Varying a nanobody against the RNA-binding protein KhpA

The nanobody covers a surface of Bdellovibrio KhpA built from beta strands, their adjoining loops and a stretch of helix. Hydrophobic side chains lie among charged ones here. All structures and binding outcomes below are computed predictions, and none comes from an experiment.

The target sequence is: MNDMESYKGFKEENRIKGDDINADEYREEIRQLIEKVVRFLVDQPETVTVTTYVGPKTTVYRVNCAKDNLGQVIGAQGKTIMGLRAVVHAMTARNGIRSIVEIPV

The starting nanobody sequence is: QVQLQESGGGLVQPGGSLRLSCAASGFIDDYSTLSWVRQAPGEGREWVSSIVVIDGDTYYADSVKGRFTIARDNVKNTLYLLMDSLKSDDTAVYYCARQDYDGDGRTSWGQGTQVTVSS

Residues are numbered sequentially along each chain, not by an antibody scheme. Each design is made from the parent sequence, meaning the best so far, and is compared with it.

What happens with Q99V, in the nanobody's CDR3 loop? The design is predicted to bind worse. Glutamine hydrogen bonds to target R85 and the backbone of target I103, whereas the valine design has no reliably modelled position on the target. Valine is shorter and has no side-chain amide, so losing those bonds is a likely cause.

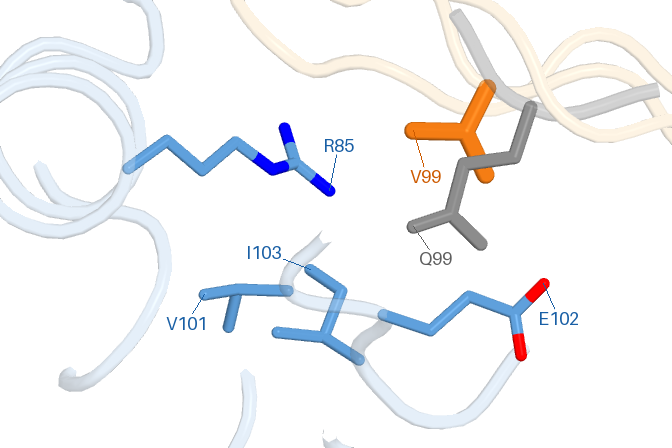
Q99V is shown with the old side chain in gray, the new one in orange, and target R85, V101, E102 and I103 in blue. Here and below, any dashes link polar atoms that lie close in one sampled model; a bond that most other predictions lack is treated as absent in the text.

How does Y59T fare in CDR2? It is expected to hurt. Tyrosine lies against target Y53, V54, G55 and V60 and hydrogen bonds to the backbone of target T58. The threonine complex is too uncertain to describe, but so small a side chain probably cannot span that patch.

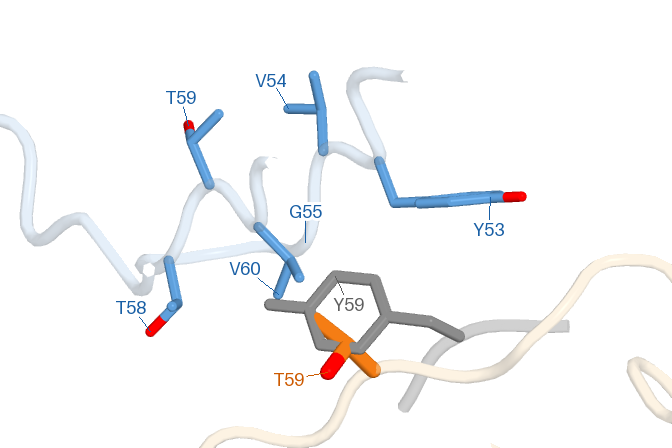
Y59T is shown with target Y53, V54, G55, T58 and V60.

What about proline at the same position, Y59P? This too is computed to be unfavorable, and no dependable arrangement emerges. Proline has neither tyrosine's aromatic surface nor its hydroxyl, and it may also distort the nanobody's backbone.

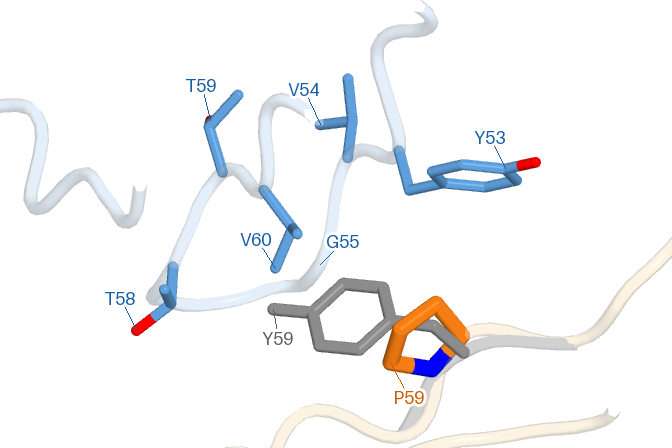
Y59P is laid onto the parent's pose beside target Y53, V54, G55, T58 and V60.

What does G105M do in CDR3? Predicted binding gets worse. Glycine only grazes target I81, R85 and I103, and the methionine design cannot be placed with confidence. There may be too little room for a long side chain, or the loop may need glycine's flexibility.

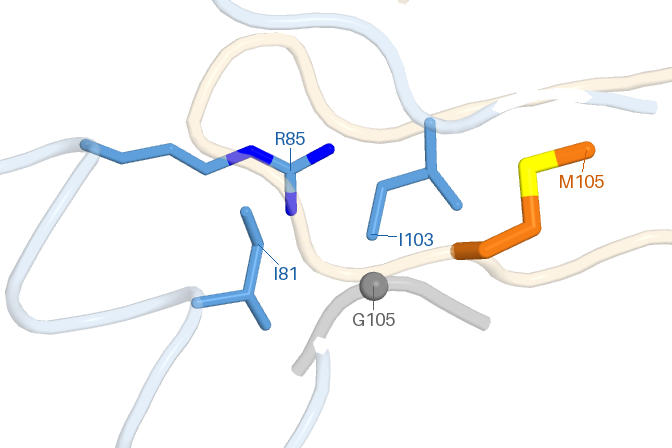
G105M is laid onto the parent's pose beside target I81, R85 and I103.

How does the same loop respond to Y101D? The change is expected to hurt. Tyrosine rests against target R85 and I100, while the contacts of aspartate remain uncertain. An acid might seem a good partner for arginine, but it apparently cannot replace a broad ring that also covers isoleucine.

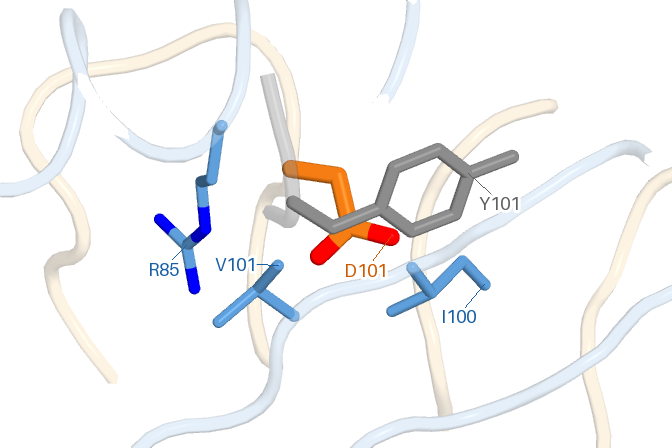
Y101D is laid onto the parent's pose beside target R85, I100 and V101.

What follows from V52L in CDR2? The design is predicted to bind worse. Valine fits against target T58 and I100, and leucine yields no trustworthy complex. Both are hydrophobic, so leucine's different shape is the likelier difficulty.

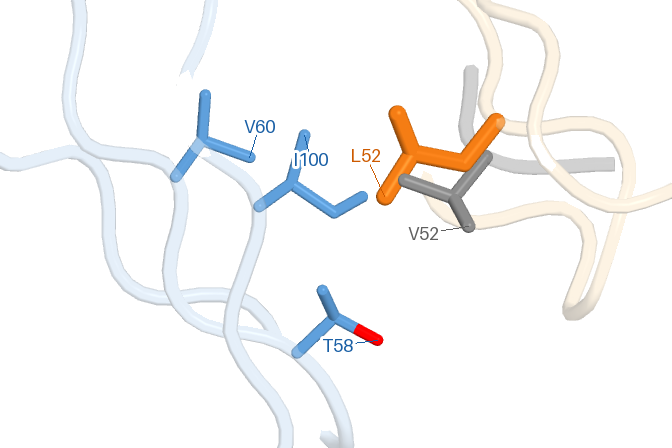
V52L is shown with target T58, V60 and I100.

What is the effect of T33S in CDR1? It is computed to be favorable and enters the parent sequence. Serine keeps threonine's hydrogen bond to target E102 but gives up the close packing there. Nanobody Y101 now touches and hydrogen bonds to that glutamate, while nanobody V52 eases away from target I100. Removing a methyl group may let the neighbors settle around the acid.

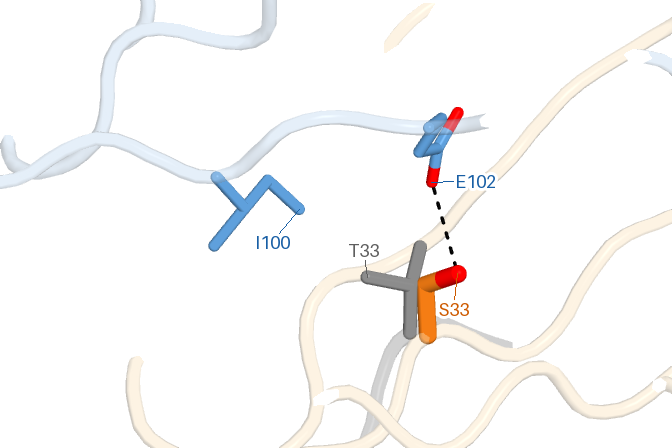
T33S is shown with target I100 and E102.

With serine 33 in place, how does D57S fare in CDR2? It is expected to hurt. Aspartate lies along target G55, P56 and K57 and hydrogen bonds to the backbone of target K57 and T58, a loop that serine hardly reaches. Nanobody Y59 also trades its contacts with target G55 and T58 for ones with target E102, suggesting that the aspartate helps seat CDR2.

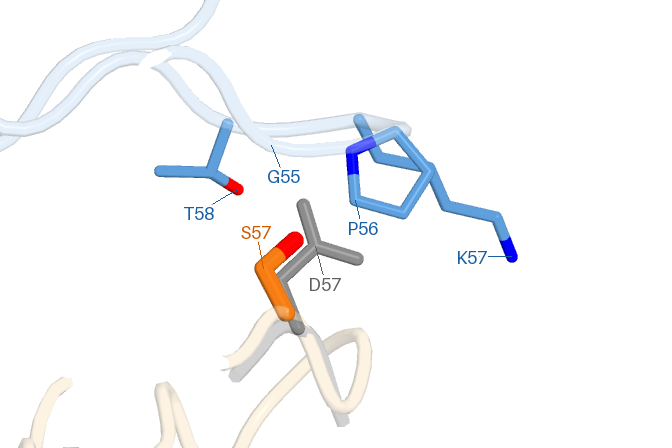
D57S is shown with target G55, P56, K57 and T58.

What does the CDR3 charge reversal D100R do? The design is predicted to bind better and becomes the parent sequence. Aspartate has only marginal contact with target R85, while arginine hydrogen bonds to it through its own backbone. The backbones of nanobody Y101 and G103 do likewise, and nanobody D104 meets target M82, although Y101 loses its packing against target R85 and its contacts with target E102. The benefit may come from a rearranged loop more than from direct contact by the new side chain.

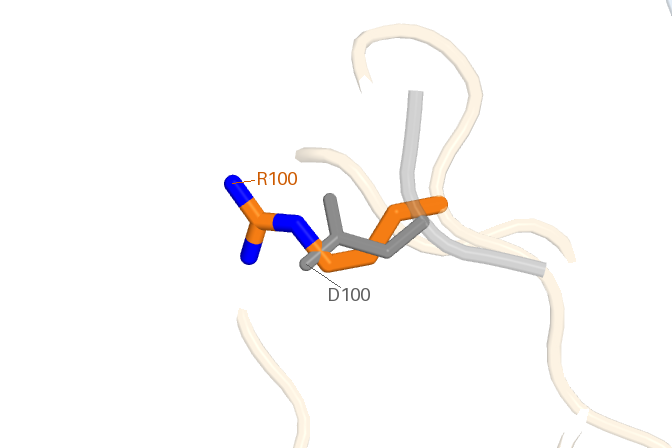
D100R is shown with no target residue close enough to be drawn.

How about S35Q in CDR1? It is expected to help, and it is carried forward. Serine has no lasting contact with the target, while glutamine lightly brushes target R62, E102 and V105. Nanobody A97 also comes to rest against target V105. The longer side chain may fill a gap, though such faint contacts explain little.

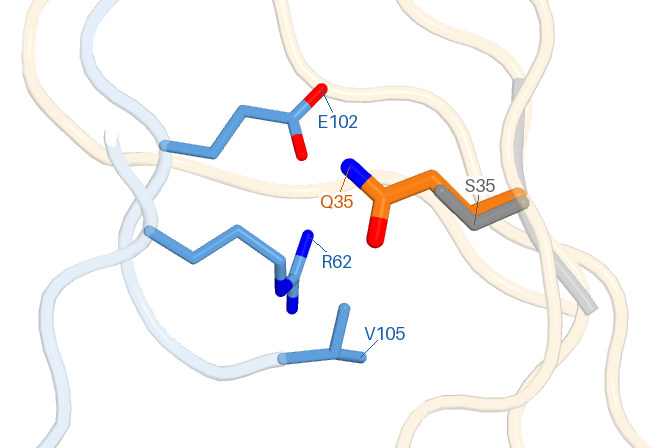
S35Q is shown with target R62, E102 and V105.

On this parent sequence, what does V52I do? Predicted binding is about the same, so valine stays. Valine here only skims target T58 and I100, whereas isoleucine sits against the latter. Hydrogen bonds also appear from nanobody S50 to target E102 and from nanobody Y101 to target R98, so added contacts need not improve a design. Isoleucine branches next to the backbone as valine does, which may be why it is tolerated where leucine is not.

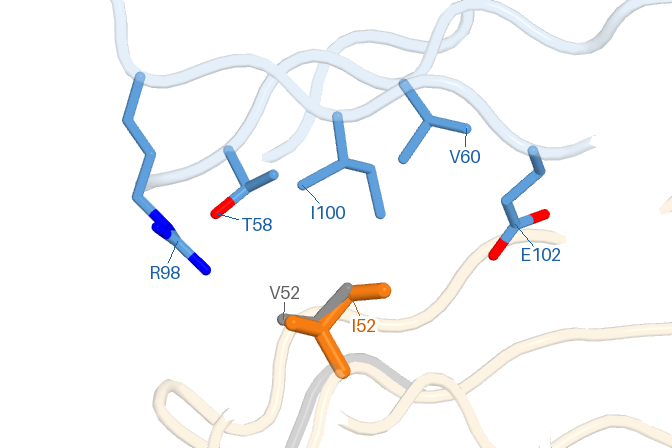
V52I is shown with target T58, V60, R98, I100 and E102.

What happens with leucine at position 59, Y59L? The design is predicted to bind far worse. Leucine keeps contact with target Y53 and V60 but loses target G55 and the hydrogen bond to the backbone of target T58. Taken with threonine and proline, this suggests that the site favors tyrosine's combination of reach, ring and hydroxyl.

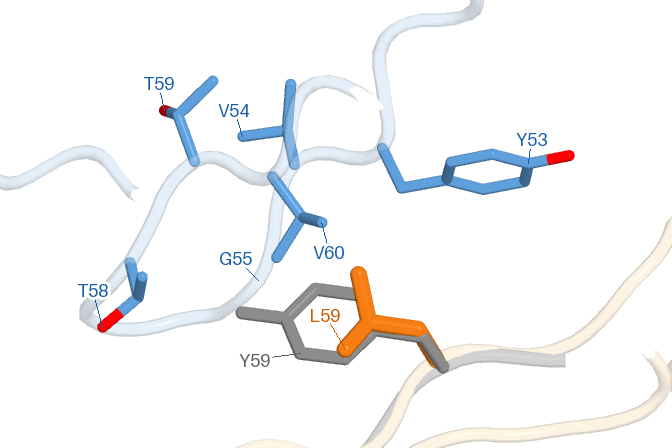
Y59L is shown with target Y53, V54, G55, T58 and V60.

How does the pair Q35S/R100S fare? It is computed to be strongly unfavorable. Serine 35 gives up glutamine's light contacts, while serine 100 retains the backbone hydrogen bond to target R85. Nanobody A97 and T107 part from target V105, and nanobody D104 from target M82. The first change undoes an earlier gain, but the share of each in this loss cannot be separated.

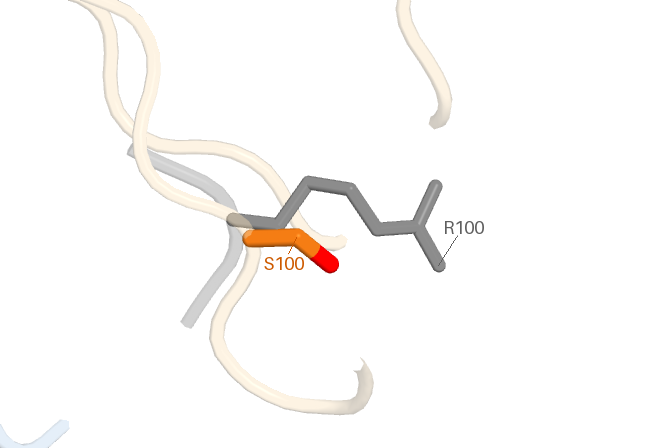
R100S is shown with no target residue close enough to be drawn.

What does S50K do in CDR2? It is expected to hurt greatly. Serine sits just within reach of target R62 and E102, and the lysine design finds no reliable placement. Lysine could in principle pair with the glutamate, but crowding or repulsion from the arginine may outweigh that.

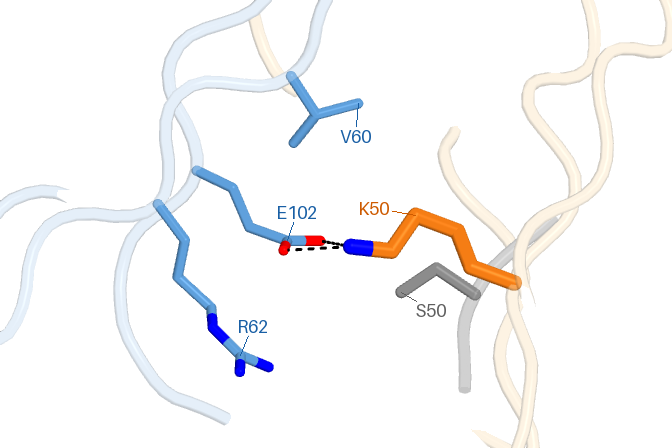
S50K is shown with target V60, R62 and E102.

What comes of the pair S33F/R100T? Predicted binding is much worse. Phenylalanine presses against target V60, I100 and E102 but lacks serine's hydrogen bond to the glutamate. Threonine 100 keeps the backbone bond to target R85. Nanobody V52 gains contact with target T58 and I100, while nanobody A97 and T107 lose target V105. Covering an acid with a nonpolar ring could be costly, though removing the nanobody's arginine may also contribute.

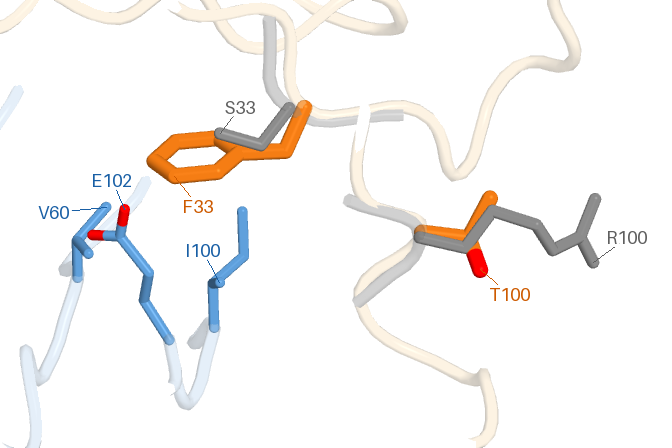
S33F/R100T is shown with target V60, I100 and E102.

How does an aromatic ring fare in Q99F? The change is computed to be highly unfavorable. Phenylalanine reaches target V105 but forfeits glutamine's hydrogen bonds to target R85 and I103. Nanobody A97 loses target V105, and nanobody R100 loses its backbone bond to target R85. As with valine, a nonpolar side chain seems a poor substitute for the amide.

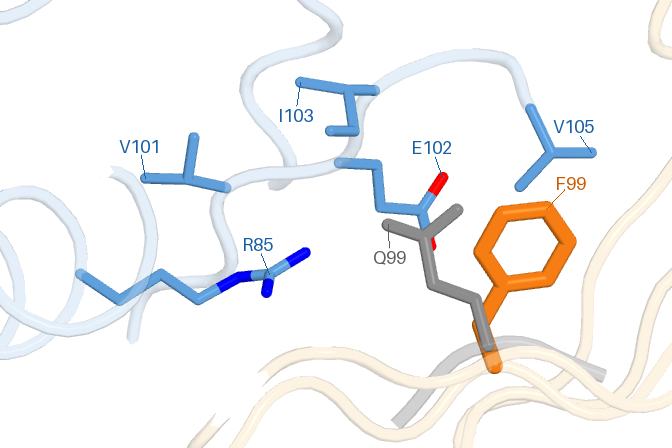
Q99F is shown with target R85, V101, E102, I103 and V105.

What about I54L/D102T, spanning CDR2 and CDR3? The design is predicted to bind better, and both changes are kept. Leucine lies against target R98, which isoleucine only grazes. Threonine makes no consistent contact with the target, where aspartate lightly touches target M82 and R85. Nanobody Q99 gains contact with target E102, while nanobody G103 and D104 let go of target R85 and M82, respectively. A closer fit or one less negative charge could be responsible, but neither change is tested alone.

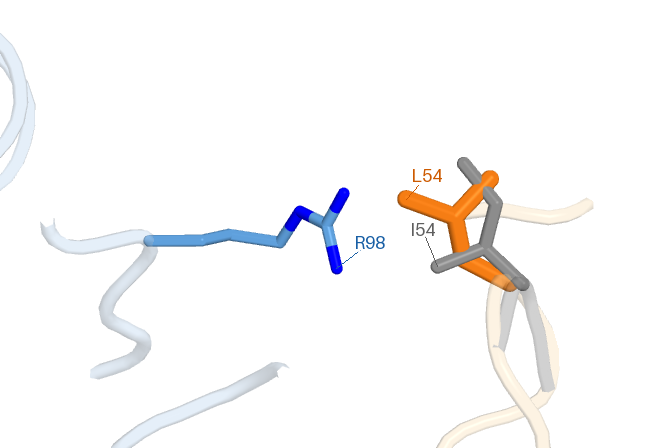
I54L is shown with target R98.

The best design overall carries T33S/S35Q/I54L/D100R/D102T. It is predicted to bind far better than the start, with a confidently modelled interface.

Its sequence is: QVQLQESGGGLVQPGGSLRLSCAASGFIDDYSSLQWVRQAPGEGREWVSSIVVLDGDTYYADSVKGRFTIARDNVKNTLYLLMDSLKSDDTAVYYCARQRYTGDGRTSWGQGTQVTVSS

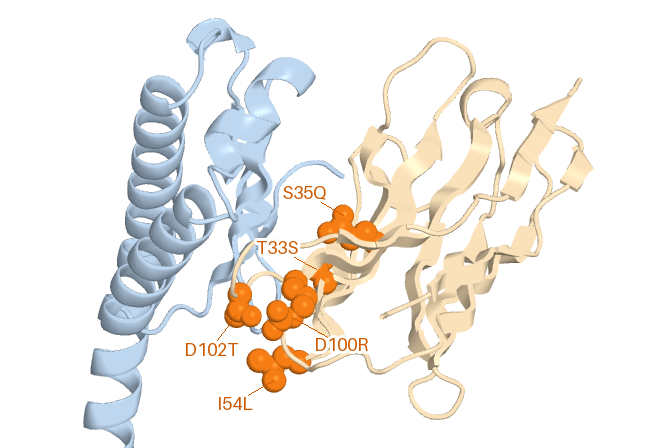
The whole final complex is shown with the target in pale blue, the nanobody in pale orange, and side chains that differ from the start as orange spheres.

Against this target, the predictions favor side chains that hydrogen bond to its backbone while also lying against its surface. On the nanobody these are Y59 and D57, at the target loop from G55 to T58, and Q99, which links target R85 and I103. They also favor serine at nanobody position 33 for target E102, and valine or isoleucine at 52 with tyrosine at 101 for target I100. Nanobody Q35, R100 and the pair of L54 and T102 are preferred too, perhaps partly through their neighbors.

Other modelled contacts complete the interface, though no design changes those positions. Nanobody D55 forms a salt bridge with target R98, nanobody W47 covers target Y53 and R62, and nanobody V37, A97, T107 and W109 surround target V105. The predictions argue against nonpolar residues at nanobody position 99, smaller replacements at 57, 59 or 101, leucine at 52, and long side chains such as lysine at 50 or methionine at 105.